# Reshaping a nanobody against a fly acyl-CoA binding protein

We begin with a nanobody of 126 residues, seated against a largely helical face of its target, acyl-CoA binding protein 3, isoform A, from Cyclorrhapha.

Here is the starting binder: AVQLQASGGGFVQPGGSLRLSCAASGFTSSFSAGGWFRQAPGKEREFVSAINYDFDRTYYADSVKGRFTISRDNSKNTVYLQMNSLRAEDTATYYCARSLGFGFFGIGRPEEYDVWGQGTQVTVSS

And here is the target: MVSFEEATELANKFTKKPTDAEFLEFYGLFKQATVGDVNIEKPGALALKDKAKYEAWSSNKGLSKEAAKEAYVKVYEKYAPKYA

A model of the two together, with the target as the first chain:
């Protein structure tokens, strides 16, 4: 099992672009793991991409940073066979 | 339309320093990454450094680690490259690039960047 730090480095080297939904799984857990609970205001409804990022992050509210790191590694391992 | 203006190039002695700037204008969506690439005459364009906005991570080519530092100022929509301990082999045209929107992973691949600046010349001469 790779570390959180290794998983973030390896995901940046993916040979194919993940779908938006797959990206958001990585993004939401990454923000929870490194920042903690969502700390920004909800973006306006017309800022669709910023709103999707906010919702992905906020859906992980309450996870500890360590739990979010573990979950991120599991998401990496889920998608690595497809994109690495 | 999004436009990038790269500046800060020039002539410098070996061991010297320069700071490159890449200001963005005309954009309507957030950026997911900013990067610097360089190309010397007769060579392929090569990755220098990048910052991933979504993951707050910086990346450097091995040849520039410890000498170059990438940073950003979101209030000015500008990405910077501080270049210290410059060497003759750093001589090149430096291009900045940005990735728009969503889902950026390919930090060192030029095809993952949506917008490119015109370039600024850096010449390191003895």
């Amino acid at each position: 099992m790779v570390s959180f730090e290794e998983a973030t480095e390896l995901a940046n080297k993916f040979t194919k672009k993940p779908t938006d939904a797959e990206f958001l799984e990585f993004y939401g857990l990454f923000k929870q793991a490194t920042v903690g609970d969502v700390n920004i205001e909800k973006p306006g409804a017309l800022a669709l991409k910023d709103k999707a990022k906010y919702e992905a992050w906020s859906s992980n509210k309450g996870l500890s940073k360590e739990a979010a790191k573990e979950a991120y590694v599991k998401v990496y391992e889920k998608y690595a066979p497809k994109y690495a | 339309a999004v436009q990038l203006q790269a500046s800060g190039g020039g002539f410098v002695q070996p061991g010297g320093s320069l700071r490159l700037s890449c200001a963005a204008s005309g954009f309507t969506s957030s950026f997911s990454a900013g990067g610097w690439f360089r190309q010397a005459p007769g060579k392929e364009r090569e990755f220098v450094s990048a910052i991933n906005y979504d993951f707050d991570r910086t990346y450097y080519a091995d040849s520039v680690k410890g000498r170059f530092t990438i940073s950003r100022d979101n209030s000015k929509n500008t990405v910077y490259l501080q270049m210290n301990s410059l060497r003759a082999e750093d001589t090149a045209t430096y291009y900045c690039a940005r990735s728009l929107g969503f889902g950026f992973f390919g930090i060192g691949r030029p095809e993952e960047y949506d917008v490119w600046g015109q370039g600024t010349q850096v010449t390191v001469s003895s």

All the structures and outcomes we discuss are computed predictions that no experiment has checked. Residues are numbered sequentially along each chain, without an antibody numbering scheme.

Look first at the binder's CDR2 loop. Phe55 nestles among target Phe23, Phe26, Tyr27 and Phe30, and Asp54 forms a salt bridge with target Lys53. Binder Arg57 and Tyr59 hydrogen bond to target Thr8 and Asn12, respectively.

In CDR3, Phe102 lies against target Asp20, Phe23, Leu24, Lys49 and Lys53, while Phe105 meets target Ala11, Phe14, Pro18, Phe23 and Phe26. CDR1 adds a hydrogen bond from Ser30 to target Asp50.

We compare each variant with its parent sequence, meaning the best design up to that point.

## 1. G106Q

So, the G106Q variant versus the parent sequence: the variant is predicted to bind tighter. This CDR3 glycine has no lasting target contact, and glutamine only grazes target Phe14. Elsewhere, binder Arg57 gains target Glu9, and binder Phe104 gains target Pro18. Binder Phe105 lets go of target Pro18 and Phe23, and binder Tyr59 eases off target Asn12. Replacing a flexible glycine may settle the loop differently. We carry G106Q forward.

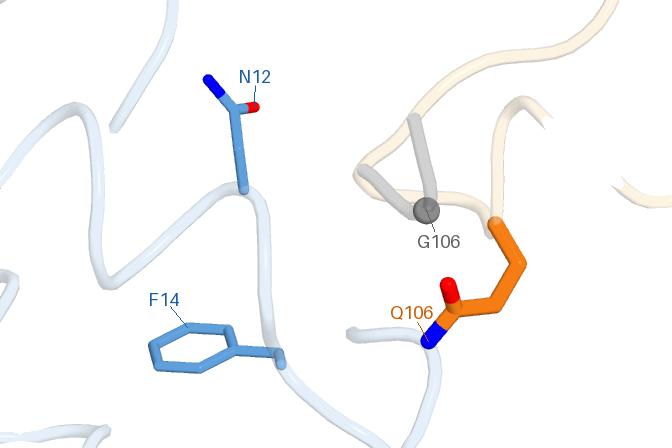
G106Q near target Asn12 and Phe14, with the old side chain in gray, the new one in orange and target residues in blue. Dashes in these pictures mark polar contacts in a single prediction; the text goes by what most predictions agree on, which may be fewer bonds.

## 2. F55M

It would seem that F55M leaves predicted affinity for the target lower. Methionine reaches the same target aromatics as the CDR2 phenylalanine, although binder Ser30 loses a backbone hydrogen bond to target Asp50. A flexible chain probably fills this site less well than a flat, rigid ring.

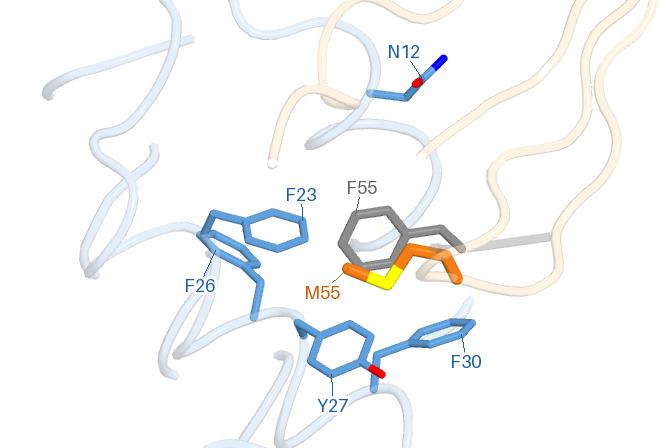
F55M with target Asn12, Phe23, Phe26, Tyr27 and Phe30.

## 3. F102L

For binding to the target, F102L is predicted to be roughly neutral. Leucine keeps this CDR3 position against target Asp20, Phe23, Lys49 and Lys53, but misses Leu24. Meanwhile, binder Glu112 gains a salt bridge to target Lys17. An aromatic ring seems dispensable here, but with no clear gain, Phe102 stays.

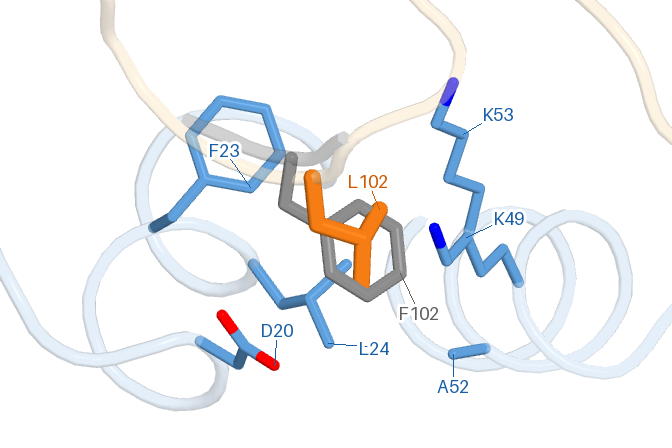
F102L with target Asp20, Phe23, Leu24, Lys49, Ala52 and Lys53.

## 4. D54F

With D54F on the binder, computed affinity falls far below that of the parent sequence. The CDR2 aspartate rests against target Phe23 and Tyr27 and pairs with target Lys53. The variant cannot be placed reliably, so we can only infer the cause: phenylalanine removes the charge and may crowd the site.

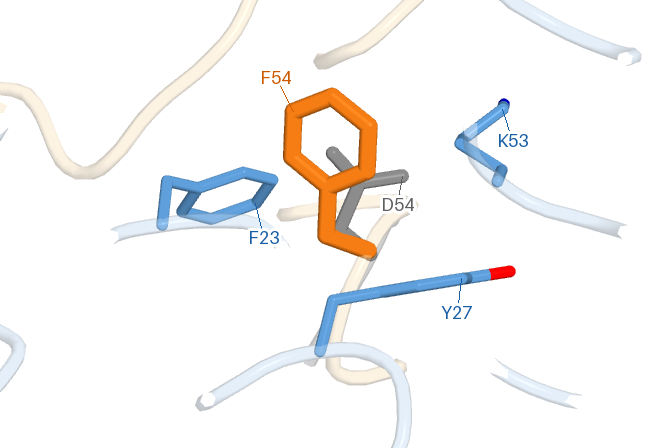
D54F with target Phe23, Tyr27 and Lys53.

## 5. F55Y

What is modeled in this case is F55Y, and it appears to impair binding. Of the target's aromatic cluster, tyrosine retains only Phe30. A new salt bridge from binder Glu112 to target Lys17 does not compensate. The added hydroxyl may be hard to bury, pushing the ring out of position.

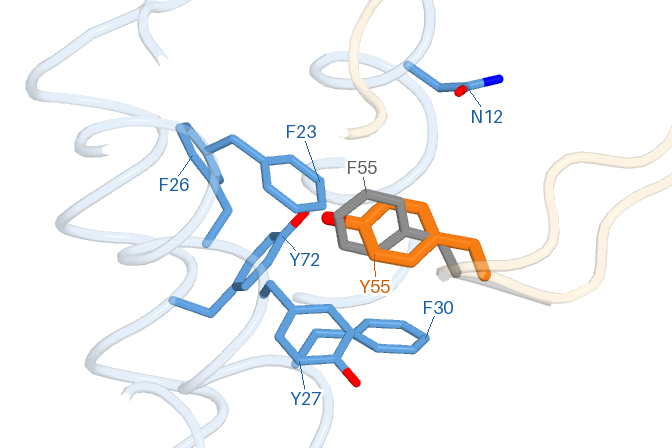
F55Y with target Asn12, Phe23, Phe26, Tyr27, Phe30 and Tyr72.

## 6. F55L

Against the target, the F55L variant is predicted to perform worse than the parent sequence. Leucine also holds on to target Phe30 alone, while binder Arg57 and Phe104 lose their packing against target Glu9 and Pro18. Being hydrophobic is apparently not enough, and this shorter, branched side chain may lack the reach.

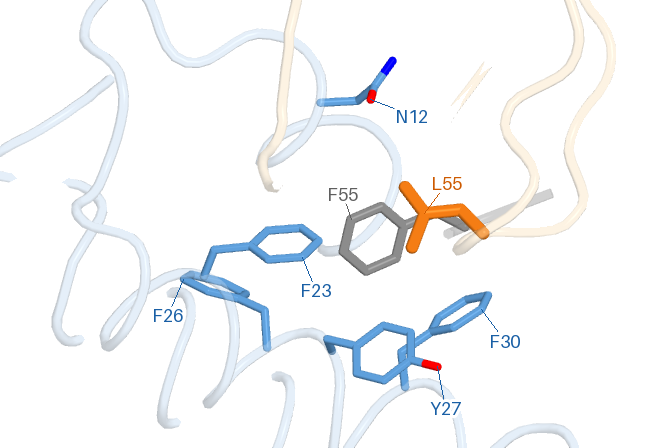
F55L with target Asn12, Phe23, Phe26, Tyr27 and Phe30.

## 7. F55R

So, F55R versus the parent sequence: the variant is expected to bind far more weakly. No dependable bound arrangement emerges. Arginine would bring a positive charge into the aromatic cluster that phenylalanine occupies, and stripping water from that charge is probably costly.

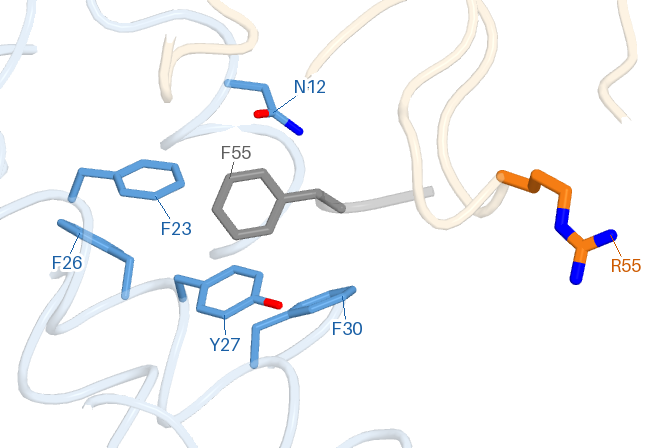
F55R laid onto the parent's pose, with target Asn12, Phe23, Phe26, Tyr27 and Phe30.

## 8. D54Q/F104T

It would seem that D54Q/F104T leaves modeled affinity much lower. In the parent, binder Asp54 pairs with target Lys53, and Phe104 in CDR3 covers target Ala11, Pro18, Phe23 and Phe26. The variant gives up both a charge and a ring, and its placement is uncertain. This comparison alone cannot divide the blame.

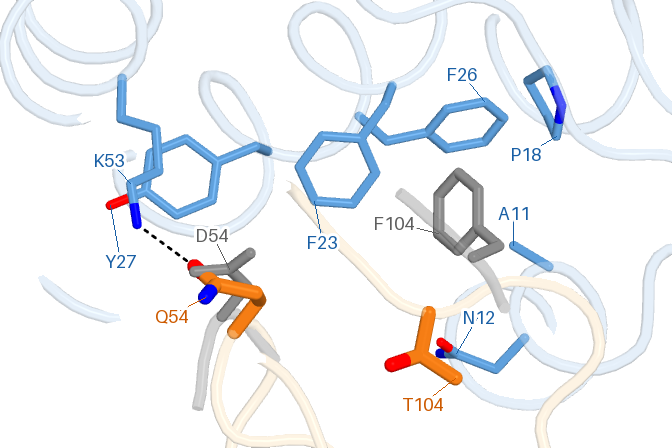
D54Q/F104T with target Ala11, Asn12, Pro18, Phe23, Phe26, Tyr27 and Lys53.

## 9. S32T/F55D

For predicted binding, S32T/F55D is severely detrimental. The modeled complex is too uncertain to read contacts from. In the parent, Ser32 in CDR1 merely brushes target Lys53, whereas binder Phe55 sits among the target's aromatics. A carboxylate in that cluster is the likelier culprit, though neither substitution is tested alone.

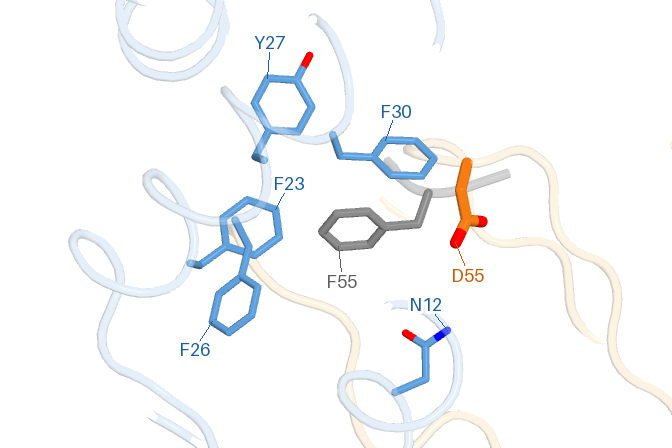
F55D with target Asn12, Phe23, Phe26, Tyr27 and Phe30.

## 10. S29R

With S29R on the binder, computed affinity about matches the parent sequence. This CDR1 serine skims target Asp50, and arginine extends that light touch to target Leu46 and Ala47. Despite the nearby acid, no salt bridge appears, perhaps because the side chain stays mostly in water. We keep serine.

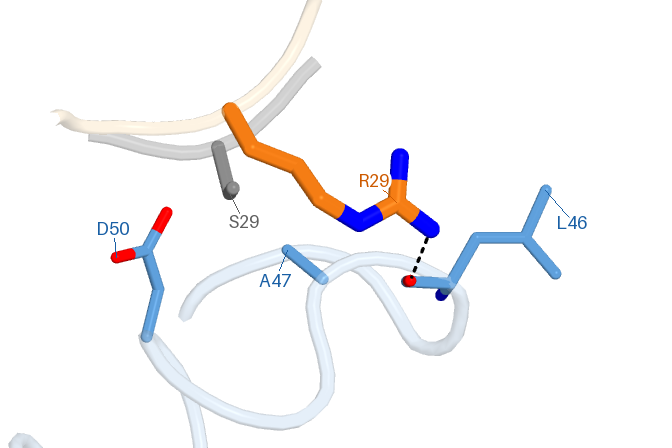
S29R with target Leu46, Ala47 and Asp50.

## 11. F104T

What is modeled here is F104T alone, and it appears to leave binding essentially unaffected. Threonine trades the ring's broad packing for a glancing contact with target Phe23. However, binder Tyr59, Phe102 and Phe105 pick up target Asn12, Ala52 and Ala11, respectively, which may compensate. Phe104 stays, and we now have reason to suspect D54Q in variant 8.

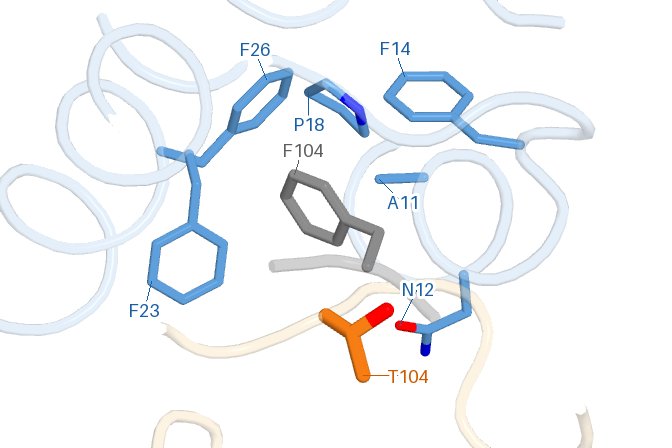
F104T with target Ala11, Asn12, Phe14, Pro18, Phe23 and Phe26.

## 12. F55G

Against the target, the F55G variant is predicted to perform far worse than the parent sequence. It finds no well-defined seat. Glycine leaves nothing to fill the target's aromatic cluster, and it may also loosen the CDR2 backbone.

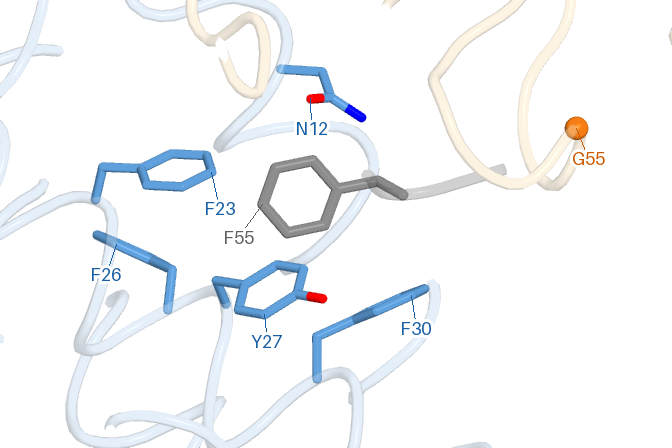
F55G laid onto the parent's pose, with target Asn12, Phe23, Phe26, Tyr27 and Phe30.

## 13. F55N

So, F55N versus the parent sequence: predicted binding is much weaker. Again, we have no trustworthy structure of the complex. Asparagine is uncharged, which suggests that the trouble at this position goes beyond charge. A small polar amide seems a poor replacement for a ring among the target's aromatics.

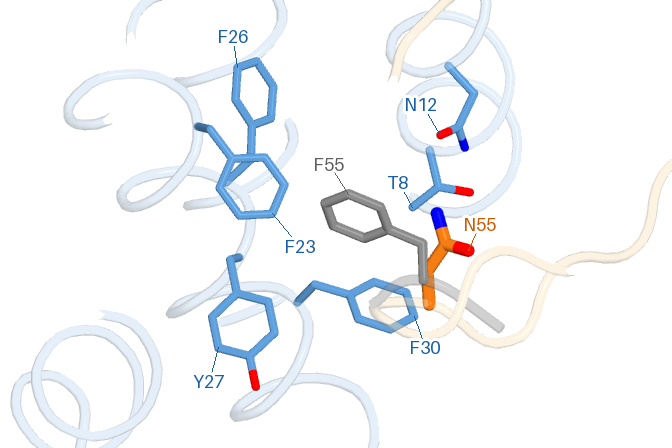
F55N with target Thr8, Asn12, Phe23, Phe26, Tyr27 and Phe30.

## 14. Y59T

It would seem that Y59T leaves predicted affinity about where it was. In this parent, the CDR2 tyrosine makes only faint contact with target Asn12, and threonine makes no persistent contact at all. There is apparently little to lose, and Tyr59 remains.

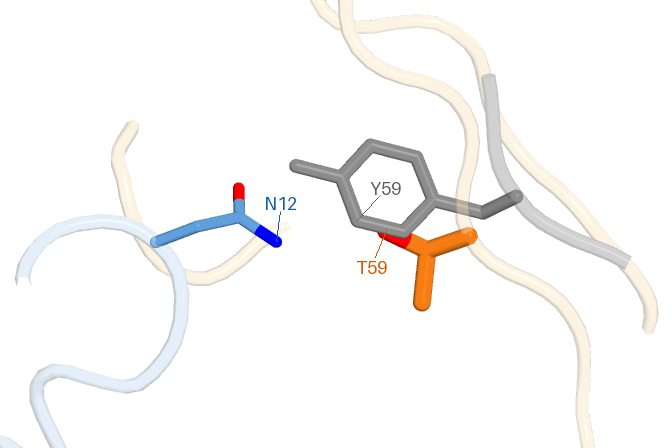
Y59T with target Asn12.

## 15. S32W

For binding to the target, S32W is computed to be detrimental. Serine and tryptophan both just graze target Lys53, so the contacts do not explain the drop. The large ring adds no packing, and we keep serine.

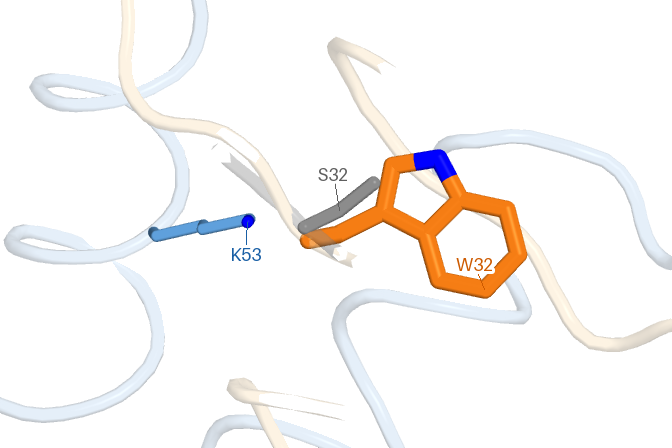
S32W with target Lys53.

## 16. L100S/G103I

With L100S/G103I on the binder, predicted affinity rises above that of the parent sequence. Both positions lie in CDR3. Position 100 trades a backbone hydrogen bond to target Lys49 for a slight touch, and position 103 brushes target Phe23 both before and after.

Farther off, binder Asp54, Tyr59 and Phe105 gain packing against target Lys53, Asn12 and Phe14, respectively, while binder Arg57 loses its packing against target Glu9. The benefit may come from reseating the loops, but we cannot assign it to either substitution. Both go forward.

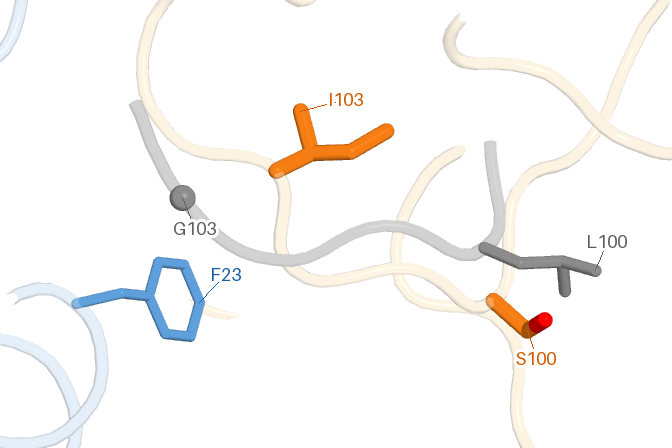
L100S/G103I with target Phe23.

## 17. F105T

What is modeled in this case is F105T, and it appears to enhance binding. By now, this CDR3 phenylalanine lies along target Asn12 and the target loop from Phe14 to Pro18. Threonine keeps only Asn12 and Phe14, so the contacts offer no direct explanation. Perhaps a small polar side chain sits more comfortably beside a loop bearing threonine and lysines. F105T joins the parent sequence.

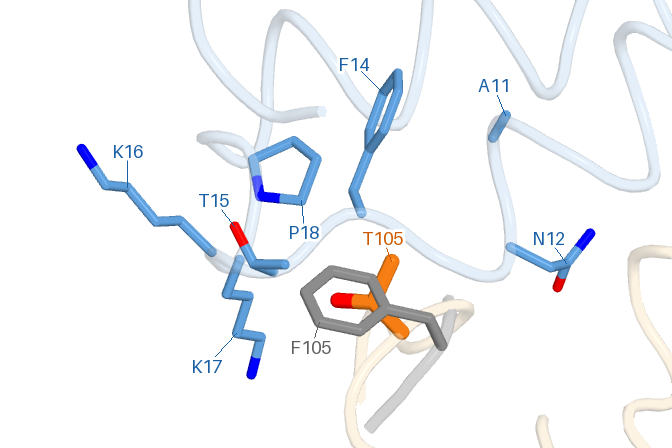
F105T with target Ala11, Asn12 and the loop from Phe14 to Pro18.

## 18. F102V

Against the target, the F102V variant is predicted to perform far worse than the parent sequence. Valine keeps target Asp20 and Phe23 and gains a backbone hydrogen bond to target Lys17, but loses target Leu24, Lys49 and Lys53. Recall that leucine, in an earlier parent, still reaches Lys49 and Lys53. Valine is probably too short to span the site, and Phe102 stays.

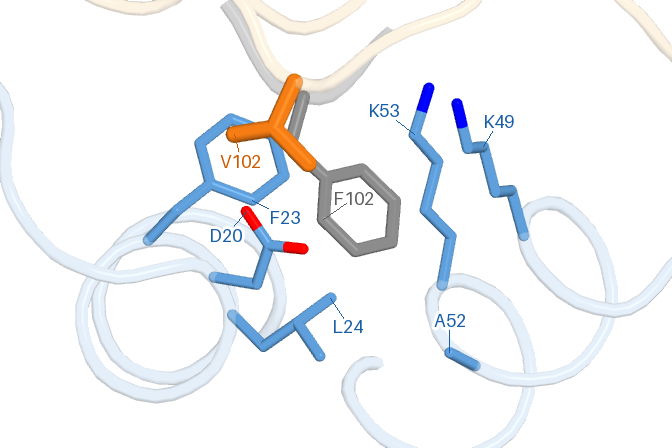
F102V with target Asp20, Phe23, Leu24, Lys49, Ala52 and Lys53.

## The resulting design

The best design overall is L100S/G103I/F105T/G106Q, which is predicted to bind far better than the start.

Its sequence is: AVQLQASGGGFVQPGGSLRLSCAASGFTSSFSAGGWFRQAPGKEREFVSAINYDFDRTYYADSVKGRFTISRDNSKNTVYLQMNSLRAEDTATYYCARSSGFIFTQIGRPEEYDVWGQGTQVTVSS

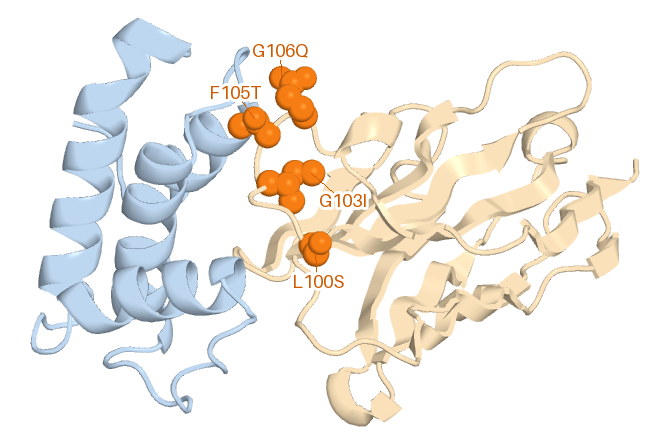
The whole final complex, with the target in pale blue, the binder in pale orange and side chains that differ from the start as orange spheres.

Every retained substitution lies in CDR3, and the interface is modeled with confidence. Binder Phe55, Phe102 and Phe104 converge on target Phe23. Around them, binder Asp54, Arg57 and Glu112 form salt bridges with target Lys53, Glu9 and Lys17, respectively. Binder Ser30, Ser32 and Tyr59 add hydrogen bonds to target Asp50, Lys53 and Asn12.

## What this target wants

Above all, the predictions favor phenylalanine at binder position 55, facing the target's aromatic cluster. Methionine, leucine and even tyrosine fall short, and variants with a charge, a small amide or glycine there fare far worse. They also favor aspartate at binder position 54, opposite target Lys53, and a hydrophobic side chain at 102 long enough to reach from target Phe23 to Lys49 and Lys53. Phenylalanine or leucine serves there, while valine is one to avoid.

Around those anchors, the predictions allow more freedom. Binder positions 29, 59 and 104 tolerate the single substitutions tried, although tryptophan at 32 is unfavorable. In CDR3, they favor Ser100 together with Ile103, a small polar threonine at 105 and glutamine at 106. The route they support is to preserve the anchors and adjust the neighboring loop, without assuming that a bigger side chain or more contact makes a better design.